# A nanobody against a Colwelliaceae UPF0033 protein

The binder covered the first strand of its target, a UPF0033 domain-containing protein from Colwelliaceae, and one side of a neighboring helix. All structures and binding outcomes here came from prediction, and none was measured in an experiment.

Target sequence: MQKILEYDARLDKCPQVLVNTKLLLKQLNCGEQLTLLLSDPGSKQDIPRLLNKLSISFTQKSIAAHAIEIVIIKE

Starting nanobody, numbered sequentially along the chain: QVQLQESGGGLVQAGGSLRLSCTYSGQVSLIDSIGWFRQAPGKERETVATIDFKSGSTQYADAVKGRFTISRDNAKDTVYLEMNSLKPEDTAVYYCASRWELGYNIIEYNWGQGTQVTVSS

Folding the sequences together gives this model.
Amino acid sequence: MQKILEYDARLDKCPQVLVNTKLLLKQLNCGEQLTLLLSDPGSKQDIPRLLNKLSISFTQKSIAAHAIEIVIIKE
Amino acid sequence: QVQLQESGGGLVQAGGSLRLSCTYSGQVSLIDSIGWFRQAPGKERETVATIDFKSGSTQYADAVKGRFTISRDNAKDTVYLEMNSLKPEDTAVYYCASRWELGYNIIEYNWGQGTQVTVSS
């Protein structure tokens, strides 16, 4: 039914996480999903800020004490 | 890209059997594995069974071990889920999905539309 890309970035730090997220967003077509797993405090701040700046909707939830999941569906 | 189509769902009495089919097409050489997943109302989607395309290795959730069998027919580009000794708690929408590792901790999943399995008591 739908393509989903999952980027497990829990061991990565910004700026690598930010660069990779931008590249993956460019590869998505309308209706496709990107799921991010983040642990780095910089990434947890920078990724939502990027998405808001680009007016990209996303959902976010905690998945462990220091990790979050962000889900983006490309419009 | 990979496309998936499920079939074979339906209504069956407890203790009965069904065989689900997942026909895959497109860039099939890219597929690392195919799995069956299920989602009951109000619950999260869970893994049921997987088959690795290179090794043929299979894995099953504890709840279905001994009752369900995943298999692949390469000639028909089809993965099957044979479900025996069905119980009412097996009632769910069943999905097949392909998994392709792209590298860099990135995985591509492609999901089918799902097929309903209802097991009555």
């Amino acid at each position: 039914m739908q393509k989903i890309l999952e980027y497990d970035a829990r061991l990565d730090k910004c700026p690598q996480v930010l660069v990779n997220t931008k590249l993956l967003l460019k590869q998505l077509n309308c209706g496709e999903q990107l799921t991010l797993l983040l642990s780095d405090p910089g990434s947890k701040q920078d990724i939502p800020r990027l998405l808001n700046k680009l007016s990209i909707s996303f959902t976010q939830k905690s998945i462990a004490a220091h990790a979050i999941e962000i889900v983006i569906i490309k419009e | 890209q990979v496309q998936l189509q499920e079939s074979g769902g339906g209504l069956v009495q407890a203790g009965g059997s069904l065989r689900l089919s997942c026909t895959y097409s497109g860039q099939v050489s890219l597929i690392d594995s195919i799995g069956w997943f299920r989602q009951a109302p109000g619950k999260e989607r869970e893994t049921v069974a997987t088959i690795d395309f290179k090794s043929g290795s299979t894995q099953y959730a504890d709840a279905v071990k001994g009752r369900f069998t995943i298999s692949r027919d390469n000639a028909k580009d089809t993965v099957y889920l044979e479900m025996n000794s069905l119980k009412p708690e097996d009632t769910a929408v069943y999905y097949c999905a392909s998994r392709w590792e792209l590298g860099y901790n990135i995985i591509e999943y492609n999901w089918g539309q799902g097929t309903q399995v209802t097991v009555s008591s």

The binder's third complementarity-determining region (CDR3) lay alongside that strand. Asn105, Ile107, Tyr109 and the framework residue Trp111 formed backbone hydrogen bonds with target Asp8, Glu6, Ile4 and Gln2, respectively. Binder Ile106 rested against target Tyr7 and the helix residue Leu24. Every change below was made in the binder, and each variant was built on and compared with the incumbent, the best design up to that point.

## CDR3 along the target's first strand

The first variant changed asparagine 110 to valine, at the end of CDR3, where the asparagine only grazed target Gln2 and Lys3. It was predicted to bind about as tightly as the incumbent, which stayed in place. Valine packed against target Met1, a reasonable nonpolar match, but the contact brought no evident gain.

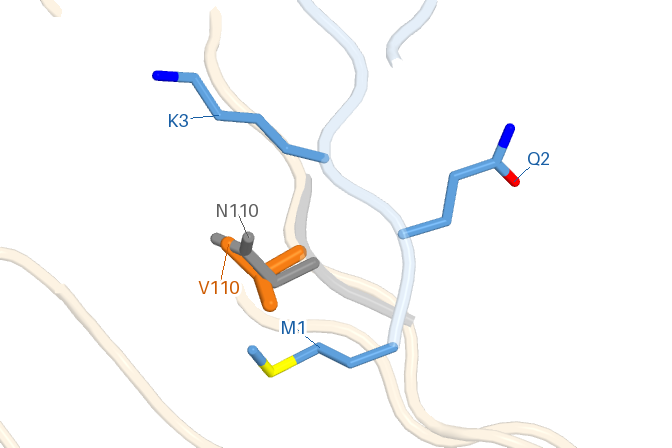
Asparagine 110 to valine near target Met1, Gln2 and Lys3, with the old side chain gray, the new one orange and target residues blue. Here and below, any dashes link polar atoms that lie close in one sampled model; a bond that most other predictions lack is treated as absent in the text.

Leucine 102 to tyrosine was paired with tyrosine 104 to leucine. The original residues lightly touched target Leu5 and Tyr7, respectively. Predicted affinity decreased, and the pair was dropped. Tyr102 formed a hydrogen bond with Gln27 on the target helix, while Leu104 still only brushed Tyr7. The new bond may have been worth little more than one to water, though either change could have caused the loss.

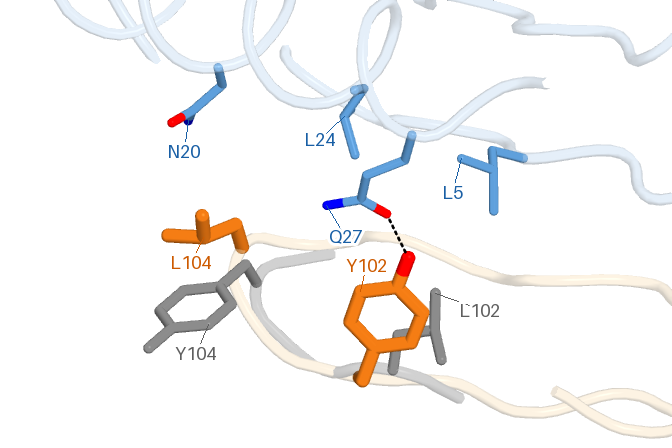
Leucine 102 to tyrosine and tyrosine 104 to leucine, with target Leu5, Asn20, Leu24 and Gln27.

Asparagine 105 to histidine came with isoleucine 107 to lysine. Asn105 packed against target Asp8 and bonded to its backbone, and Ile107 bonded to the backbone of Glu6. The computed verdict for binding was no change, so neither was kept. All of those contacts survived, as might be expected where much of the pairing runs through main-chain atoms.

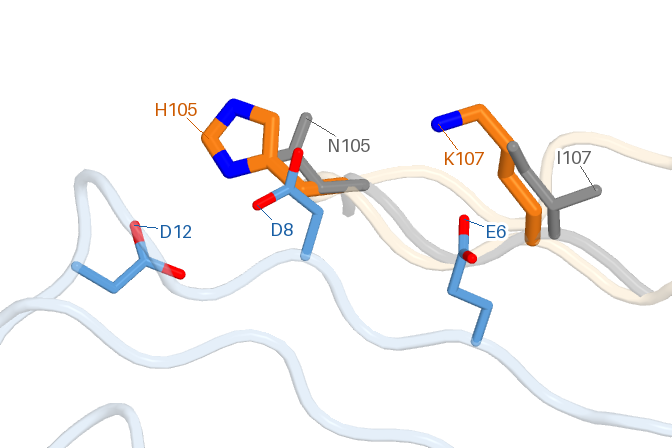
Asparagine 105 to histidine and isoleucine 107 to lysine, with target Glu6, Asp8 and Asp12.

Another variant combined tyrosine 104 to phenylalanine with asparagine 110 to glycine, replacing residues in marginal contact with target Tyr7 and with Gln2 and Lys3. It was predicted to bind far less tightly than the incumbent and was discarded. The model could not place it reliably on the target. Glycine may have loosened the end of the paired strand, but the lost hydroxyl at 104 could also have mattered.

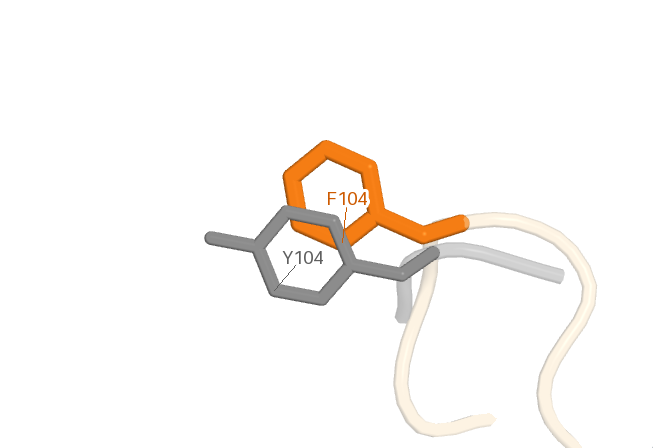
Tyrosine 104 to phenylalanine, with no target residue near enough to be drawn.

Leucine 102 to isoleucine was then combined with asparagine 110 to glycine, where the old side chains skimmed target Leu5 and the Gln2 and Lys3 pair. Modelled affinity fell, and the incumbent remained. Ile102 made only faint contact with Leu5 and Gln27, as did Gly110 with Met1 and Gln2. Binder Asn105 shifted its packing from target Asp8 to Tyr7. Both variants carrying Gly110 had now lost ground, which cast suspicion on its flexibility without isolating it.

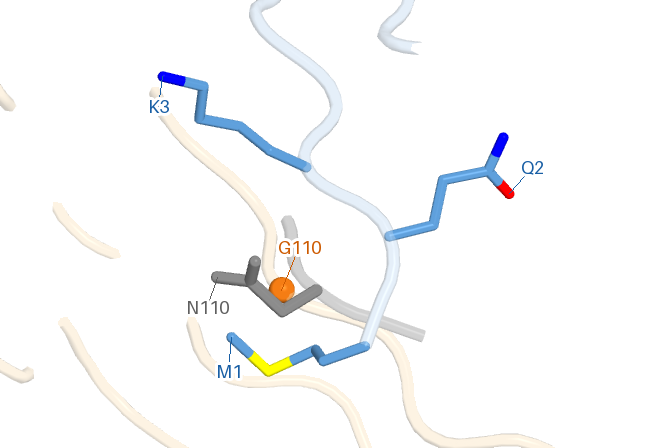
Asparagine 110 to glycine, with target Met1, Gln2 and Lys3.

## The stretch opposite target Ile4 and Glu6

Asparagine 105 to arginine accompanied tyrosine 109 to glutamate. Asn105 paired with target Asp8, while Tyr109 bonded to the backbone of Ile4 and lay against Glu6. The predicted result was a severe impairment of binding, and both were rejected. No dependable bound arrangement emerged. Glutamate removed an aromatic surface and would have put a negative charge beside Glu6, a plausible cause, although the arginine could not be cleared.

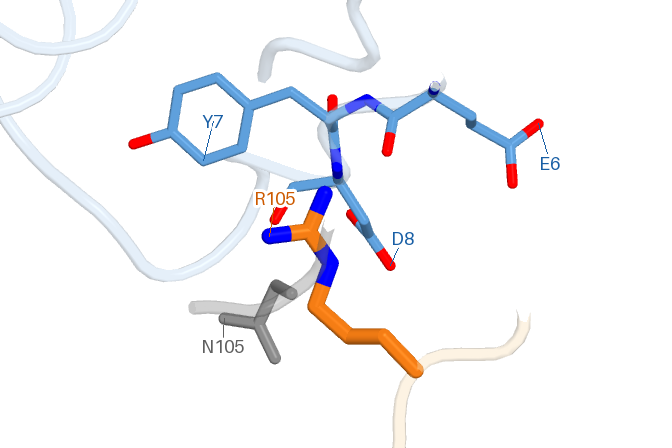
Asparagine 105 to arginine, laid onto the earlier design's pose, with target Glu6, Tyr7 and Asp8.

Tyrosine 109 to tryptophan was tested alone, replacing the ring that rested on target Glu6 beside the backbone bond to Ile4. The variant was expected to bind about as tightly as the incumbent and was not adopted. Trp109 kept the backbone bond and added a hydrogen bond to Glu6. The indole NH suits a carboxylate, but here that bond seemed only to match the value of the tyrosine's packing.

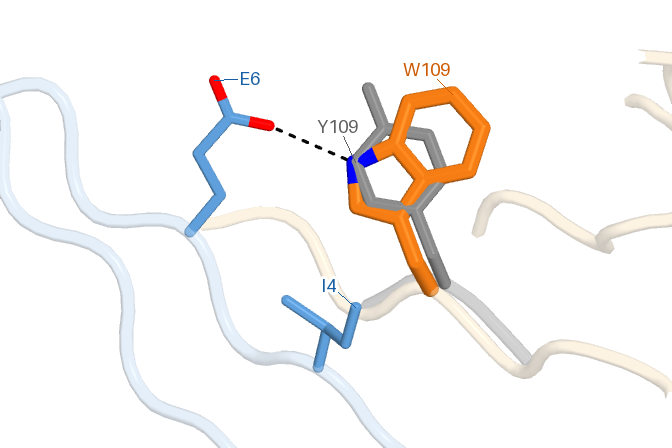
Tyrosine 109 to tryptophan, with target Ile4 and Glu6.

Glutamate 108 to aspartate was joined by tyrosine 109 to asparagine. Glu108 lay against target Lys3 and Leu5, and Tyr109 contacted Ile4 and Glu6. Computed affinity dropped sharply, so the pair was set aside. The binder's position on the target became uncertain. Both replacements are shorter and tend to be poor strand formers, so they may have weakened packing and backbone pairing together.

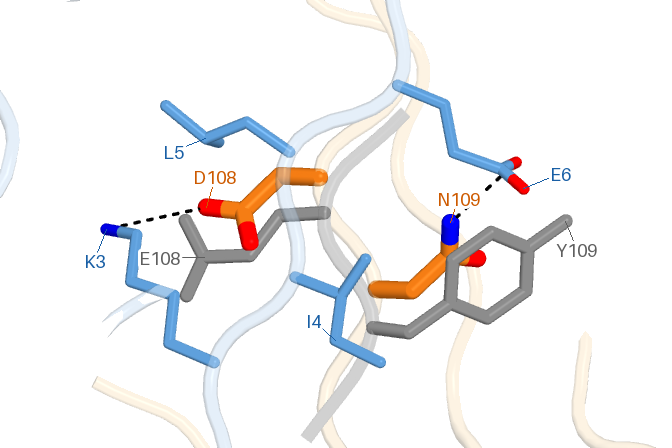
Glutamate 108 to aspartate and tyrosine 109 to asparagine, with target Lys3, Ile4, Leu5 and Glu6.

## The CDR3 loop and the target helix

The next variant changed only leucine 102 to tryptophan, where the leucine just reached target Leu5. The computed verdict for binding was improvement, and this variant became the incumbent. Trp102 packed against Leu5 on the strand and Leu24 and Gln27 on the helix, although binder Tyr109 stopped packing on Glu6. The broad indole probably covered a largely nonpolar patch that leucine, isoleucine and tyrosine had not spanned.

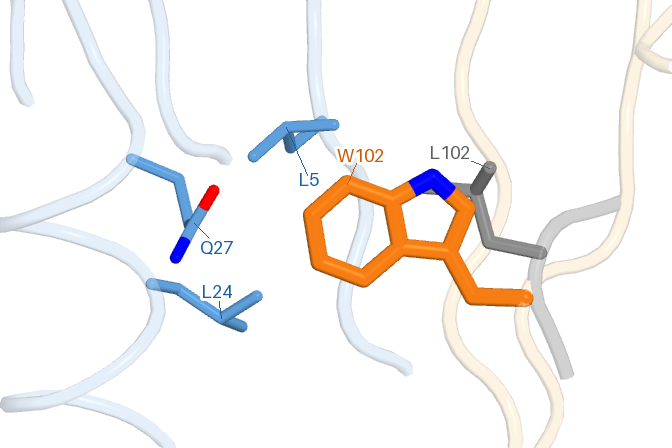
Leucine 102 to tryptophan, with target Leu5, Leu24 and Gln27.

Tryptophan 100 to arginine was combined with tyrosine 109 to tryptophan. Trp100 had no persistent target contact, and Tyr109 now held only its backbone bond to target Ile4. This variant was predicted to bind more tightly than the incumbent, and both changes were carried forward. Arg100 also made no lasting contact, while Trp109 again hydrogen-bonded to Glu6. That bond may have counted for more once the tyrosine's packing was gone, or arginine may have acted indirectly on the loop.

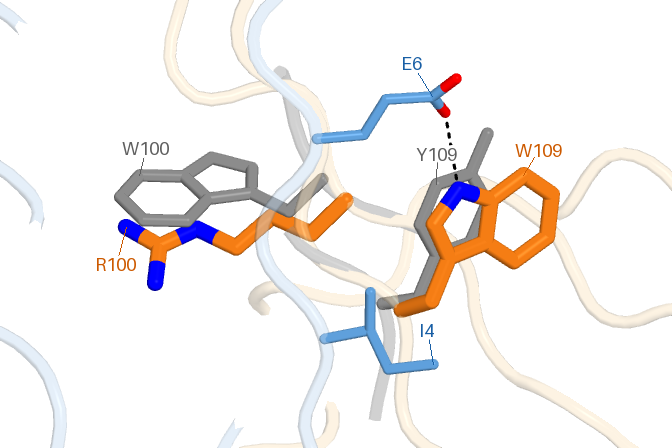
Tryptophan 100 to arginine and tyrosine 109 to tryptophan, with target Ile4 and Glu6.

Tryptophan 102 to lysine came with glutamate 108 to tryptophan. Trp102 covered target Leu5, Leu24 and Gln27, and Glu108 rested on Lys3 and Leu5. Predicted affinity decreased greatly, and the incumbent stood. The model found no convincing way to seat the binder. A charge facing the leucines and a bulky ring replacing the acid beside Lys3 were both plausible liabilities.

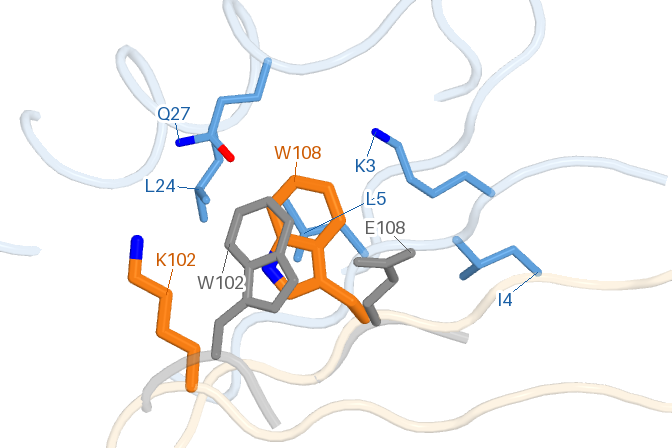
Tryptophan 102 to lysine and glutamate 108 to tryptophan, with target Lys3, Ile4, Leu5, Leu24 and Gln27.

Tyrosine 104 to proline removed a ring that only brushed target Tyr7. The modelled effect on binding was essentially nil, and the tyrosine stayed. Pro104 had no regular contact with the target. This suggested that the ring contributed little and that the loop could accommodate proline's restricted backbone.

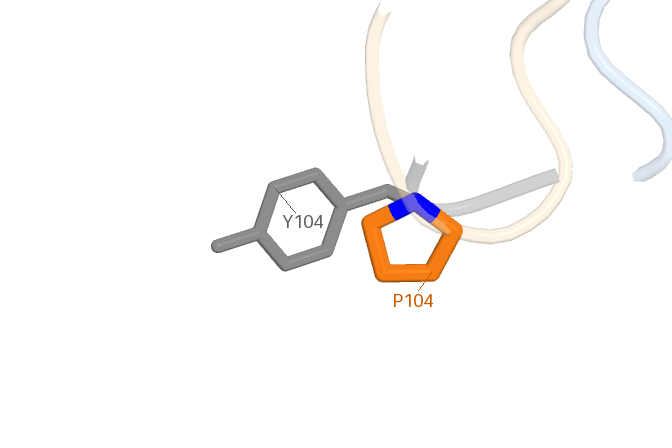
Tyrosine 104 to proline, with no target residue within drawing range.

## The paired strand, from target Asp8 to Met1

Tyrosine 104 to arginine was paired with isoleucine 107 to lysine, at positions that grazed target Tyr7 and bonded to the Glu6 backbone. The variant was predicted to bind about as tightly as the incumbent and was not retained. Arg104 formed a salt bridge with target Asp12, and Lys107 kept the backbone bond. Binder Asn105 gained packing on Tyr7 and hydrogen bonds to Asp12 and the Asp8 backbone. These polar additions may have barely repaid the cost of displacing water.

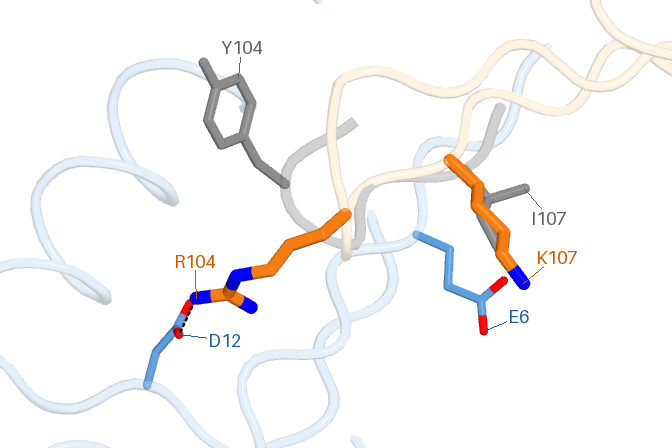
Tyrosine 104 to arginine and isoleucine 107 to lysine, with target Glu6 and Asp12.

Isoleucine 107 to alanine shortened a residue whose only steady target contact was its backbone bond to Glu6. Computed affinity decreased, and isoleucine was kept. The bond persisted, so the contacts did not explain the loss. Isoleucine's preference for strand geometry may have helped, although lysine had been tolerated in two paired variants.

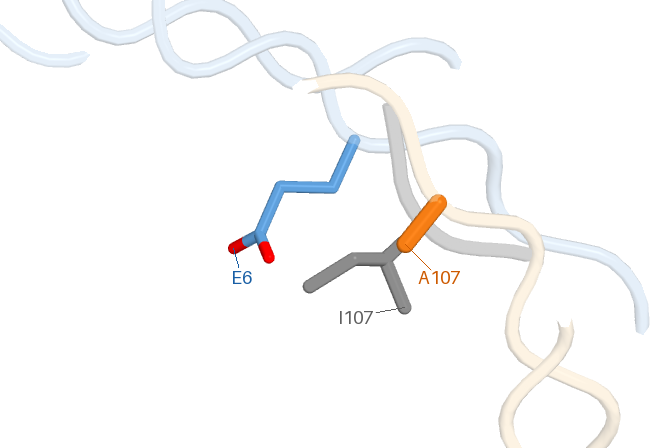
Isoleucine 107 to alanine, with target Glu6.

Glutamate 108 to asparagine came with asparagine 110 to serine. Glu108 packed against target Lys3 and Leu5, while Asn110 skimmed Gln2 and Lys3. The predicted verdict was a large impairment, and neither change was taken up. The complex could not be modelled with confidence. Losing the charge and reach of Glu108 was a likely contributor, but serine's share was unknown.

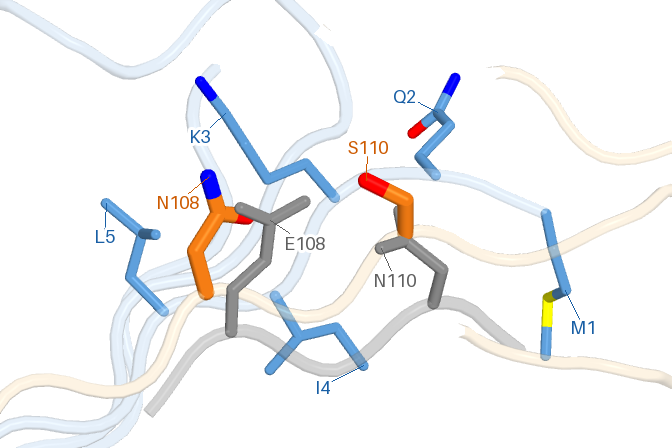
Glutamate 108 to asparagine and asparagine 110 to serine, with target Met1, Gln2, Lys3, Ile4 and Leu5.

Isoleucine 107 to histidine put a polar ring on the residue paired with the backbone of target Glu6. This variant was expected to bind less tightly than the incumbent and was dropped. His107 preserved the backbone bond, so the contacts again offered no explanation. The side chain evidently mattered even without a steady target contact of its own.

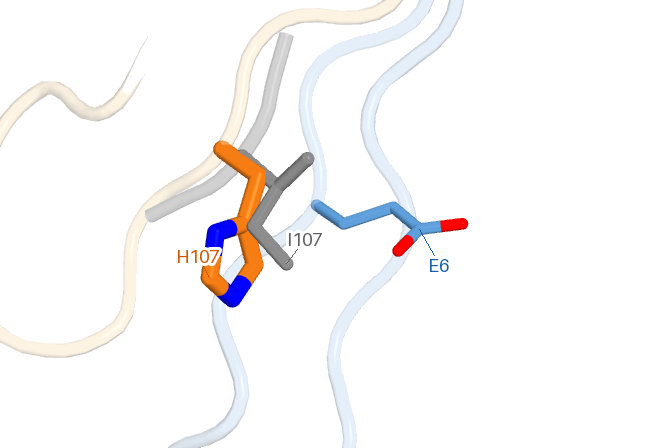
Isoleucine 107 to histidine, with target Glu6.

Glutamate 108 to lysine reversed the charge of the side chain lying against target Lys3 and Leu5. Predicted affinity fell steeply, and glutamate was retained. Lys108 still packed on Leu5 but lost Lys3, while binder Asn105 gained packing on Tyr7. Repulsion between the two lysines was a likely cause. Together with the paired variants carrying aspartate, tryptophan and asparagine here, this suggested a need for both negative charge and sufficient length.

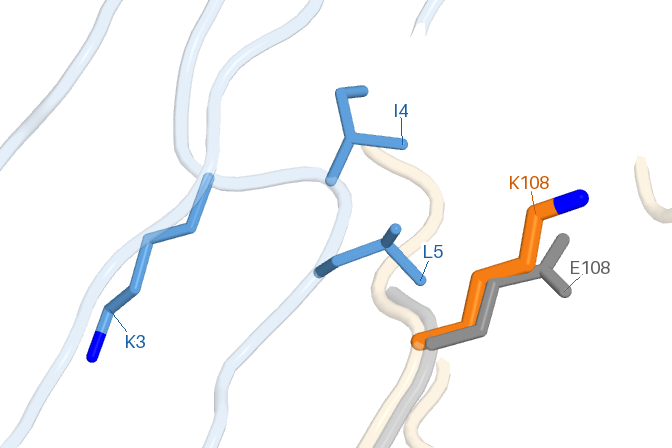
Glutamate 108 to lysine, with target Lys3, Ile4 and Leu5.

Tyrosine 104 to proline was combined with asparagine 110 to valine, replacing light contacts with target Tyr7 and with Gln2 and Lys3. The computed verdict for binding was improvement, and the variant became the incumbent. Pro104 made no sustained target contact, Val110 packed against Met1 and Lys3, and binder Glu108 gained a salt bridge with Lys3. Valine, which favors strands, may have steadied this end of the pairing. Each change had been neutral alone, valine in the starting design, so the gain may have depended on their combination or on the changes adopted earlier.

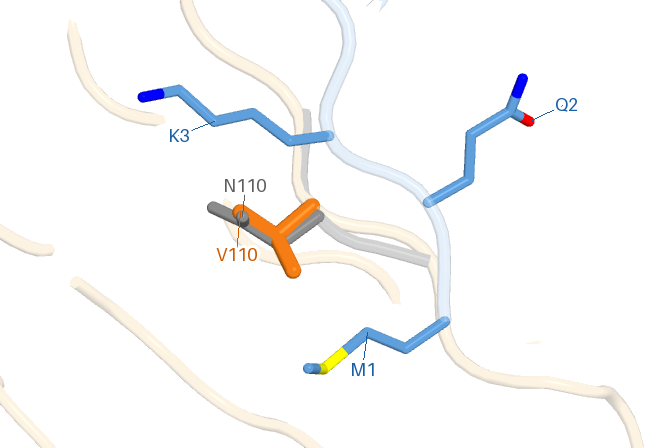
Asparagine 110 to valine, with target Met1, Gln2 and Lys3.

## The whole interface

That last incumbent was the best design overall, with a confidently modelled interface and far stronger predicted binding than the start. It carried Arg100, Trp102, Pro104, Trp109 and Val110, and its framework Gln3 also rested against target Met1.

Final sequence: QVQLQESGGGLVQAGGSLRLSCTYSGQVSLIDSIGWFRQAPGKERETVATIDFKSGSTQYADAVKGRFTISRDNAKDTVYLEMNSLKPEDTAVYYCASRREWGPNIIEWVWGQGTQVTVSS

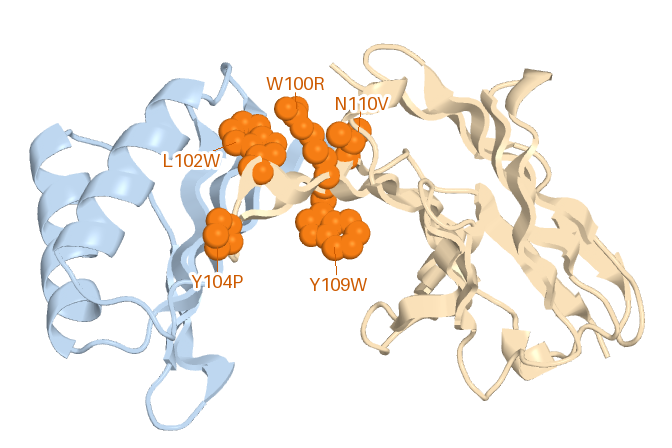
The whole final complex, with the target pale blue, the binder pale orange and side chains that differ from the start as orange spheres.

The predictions favored a binder that paired with the target's first strand through the backbone at 105, 107, 109 and 111, with Ile106 against target Tyr7 and Leu24. The clearest side-chain preferences were tryptophan at 102, spanning target Leu5, Leu24 and Gln27, and glutamate at 108, reaching Lys3. They also favored an aromatic residue at 109 beside target Glu6, and valine at 110 against Met1 and Lys3, though valine helped only in combination. Position 104 tolerated proline or arginine, and the role of Arg100 remained unresolved.

The predictions argued against a positive charge at 108 and against alanine or histidine at 107. Less certainly, because they appeared only in pairs, they disfavored other replacements at 108, lysine at 102, glutamate or asparagine at 109, and glycine or serine at 110. Extra polar contacts alone did not reliably improve predicted binding.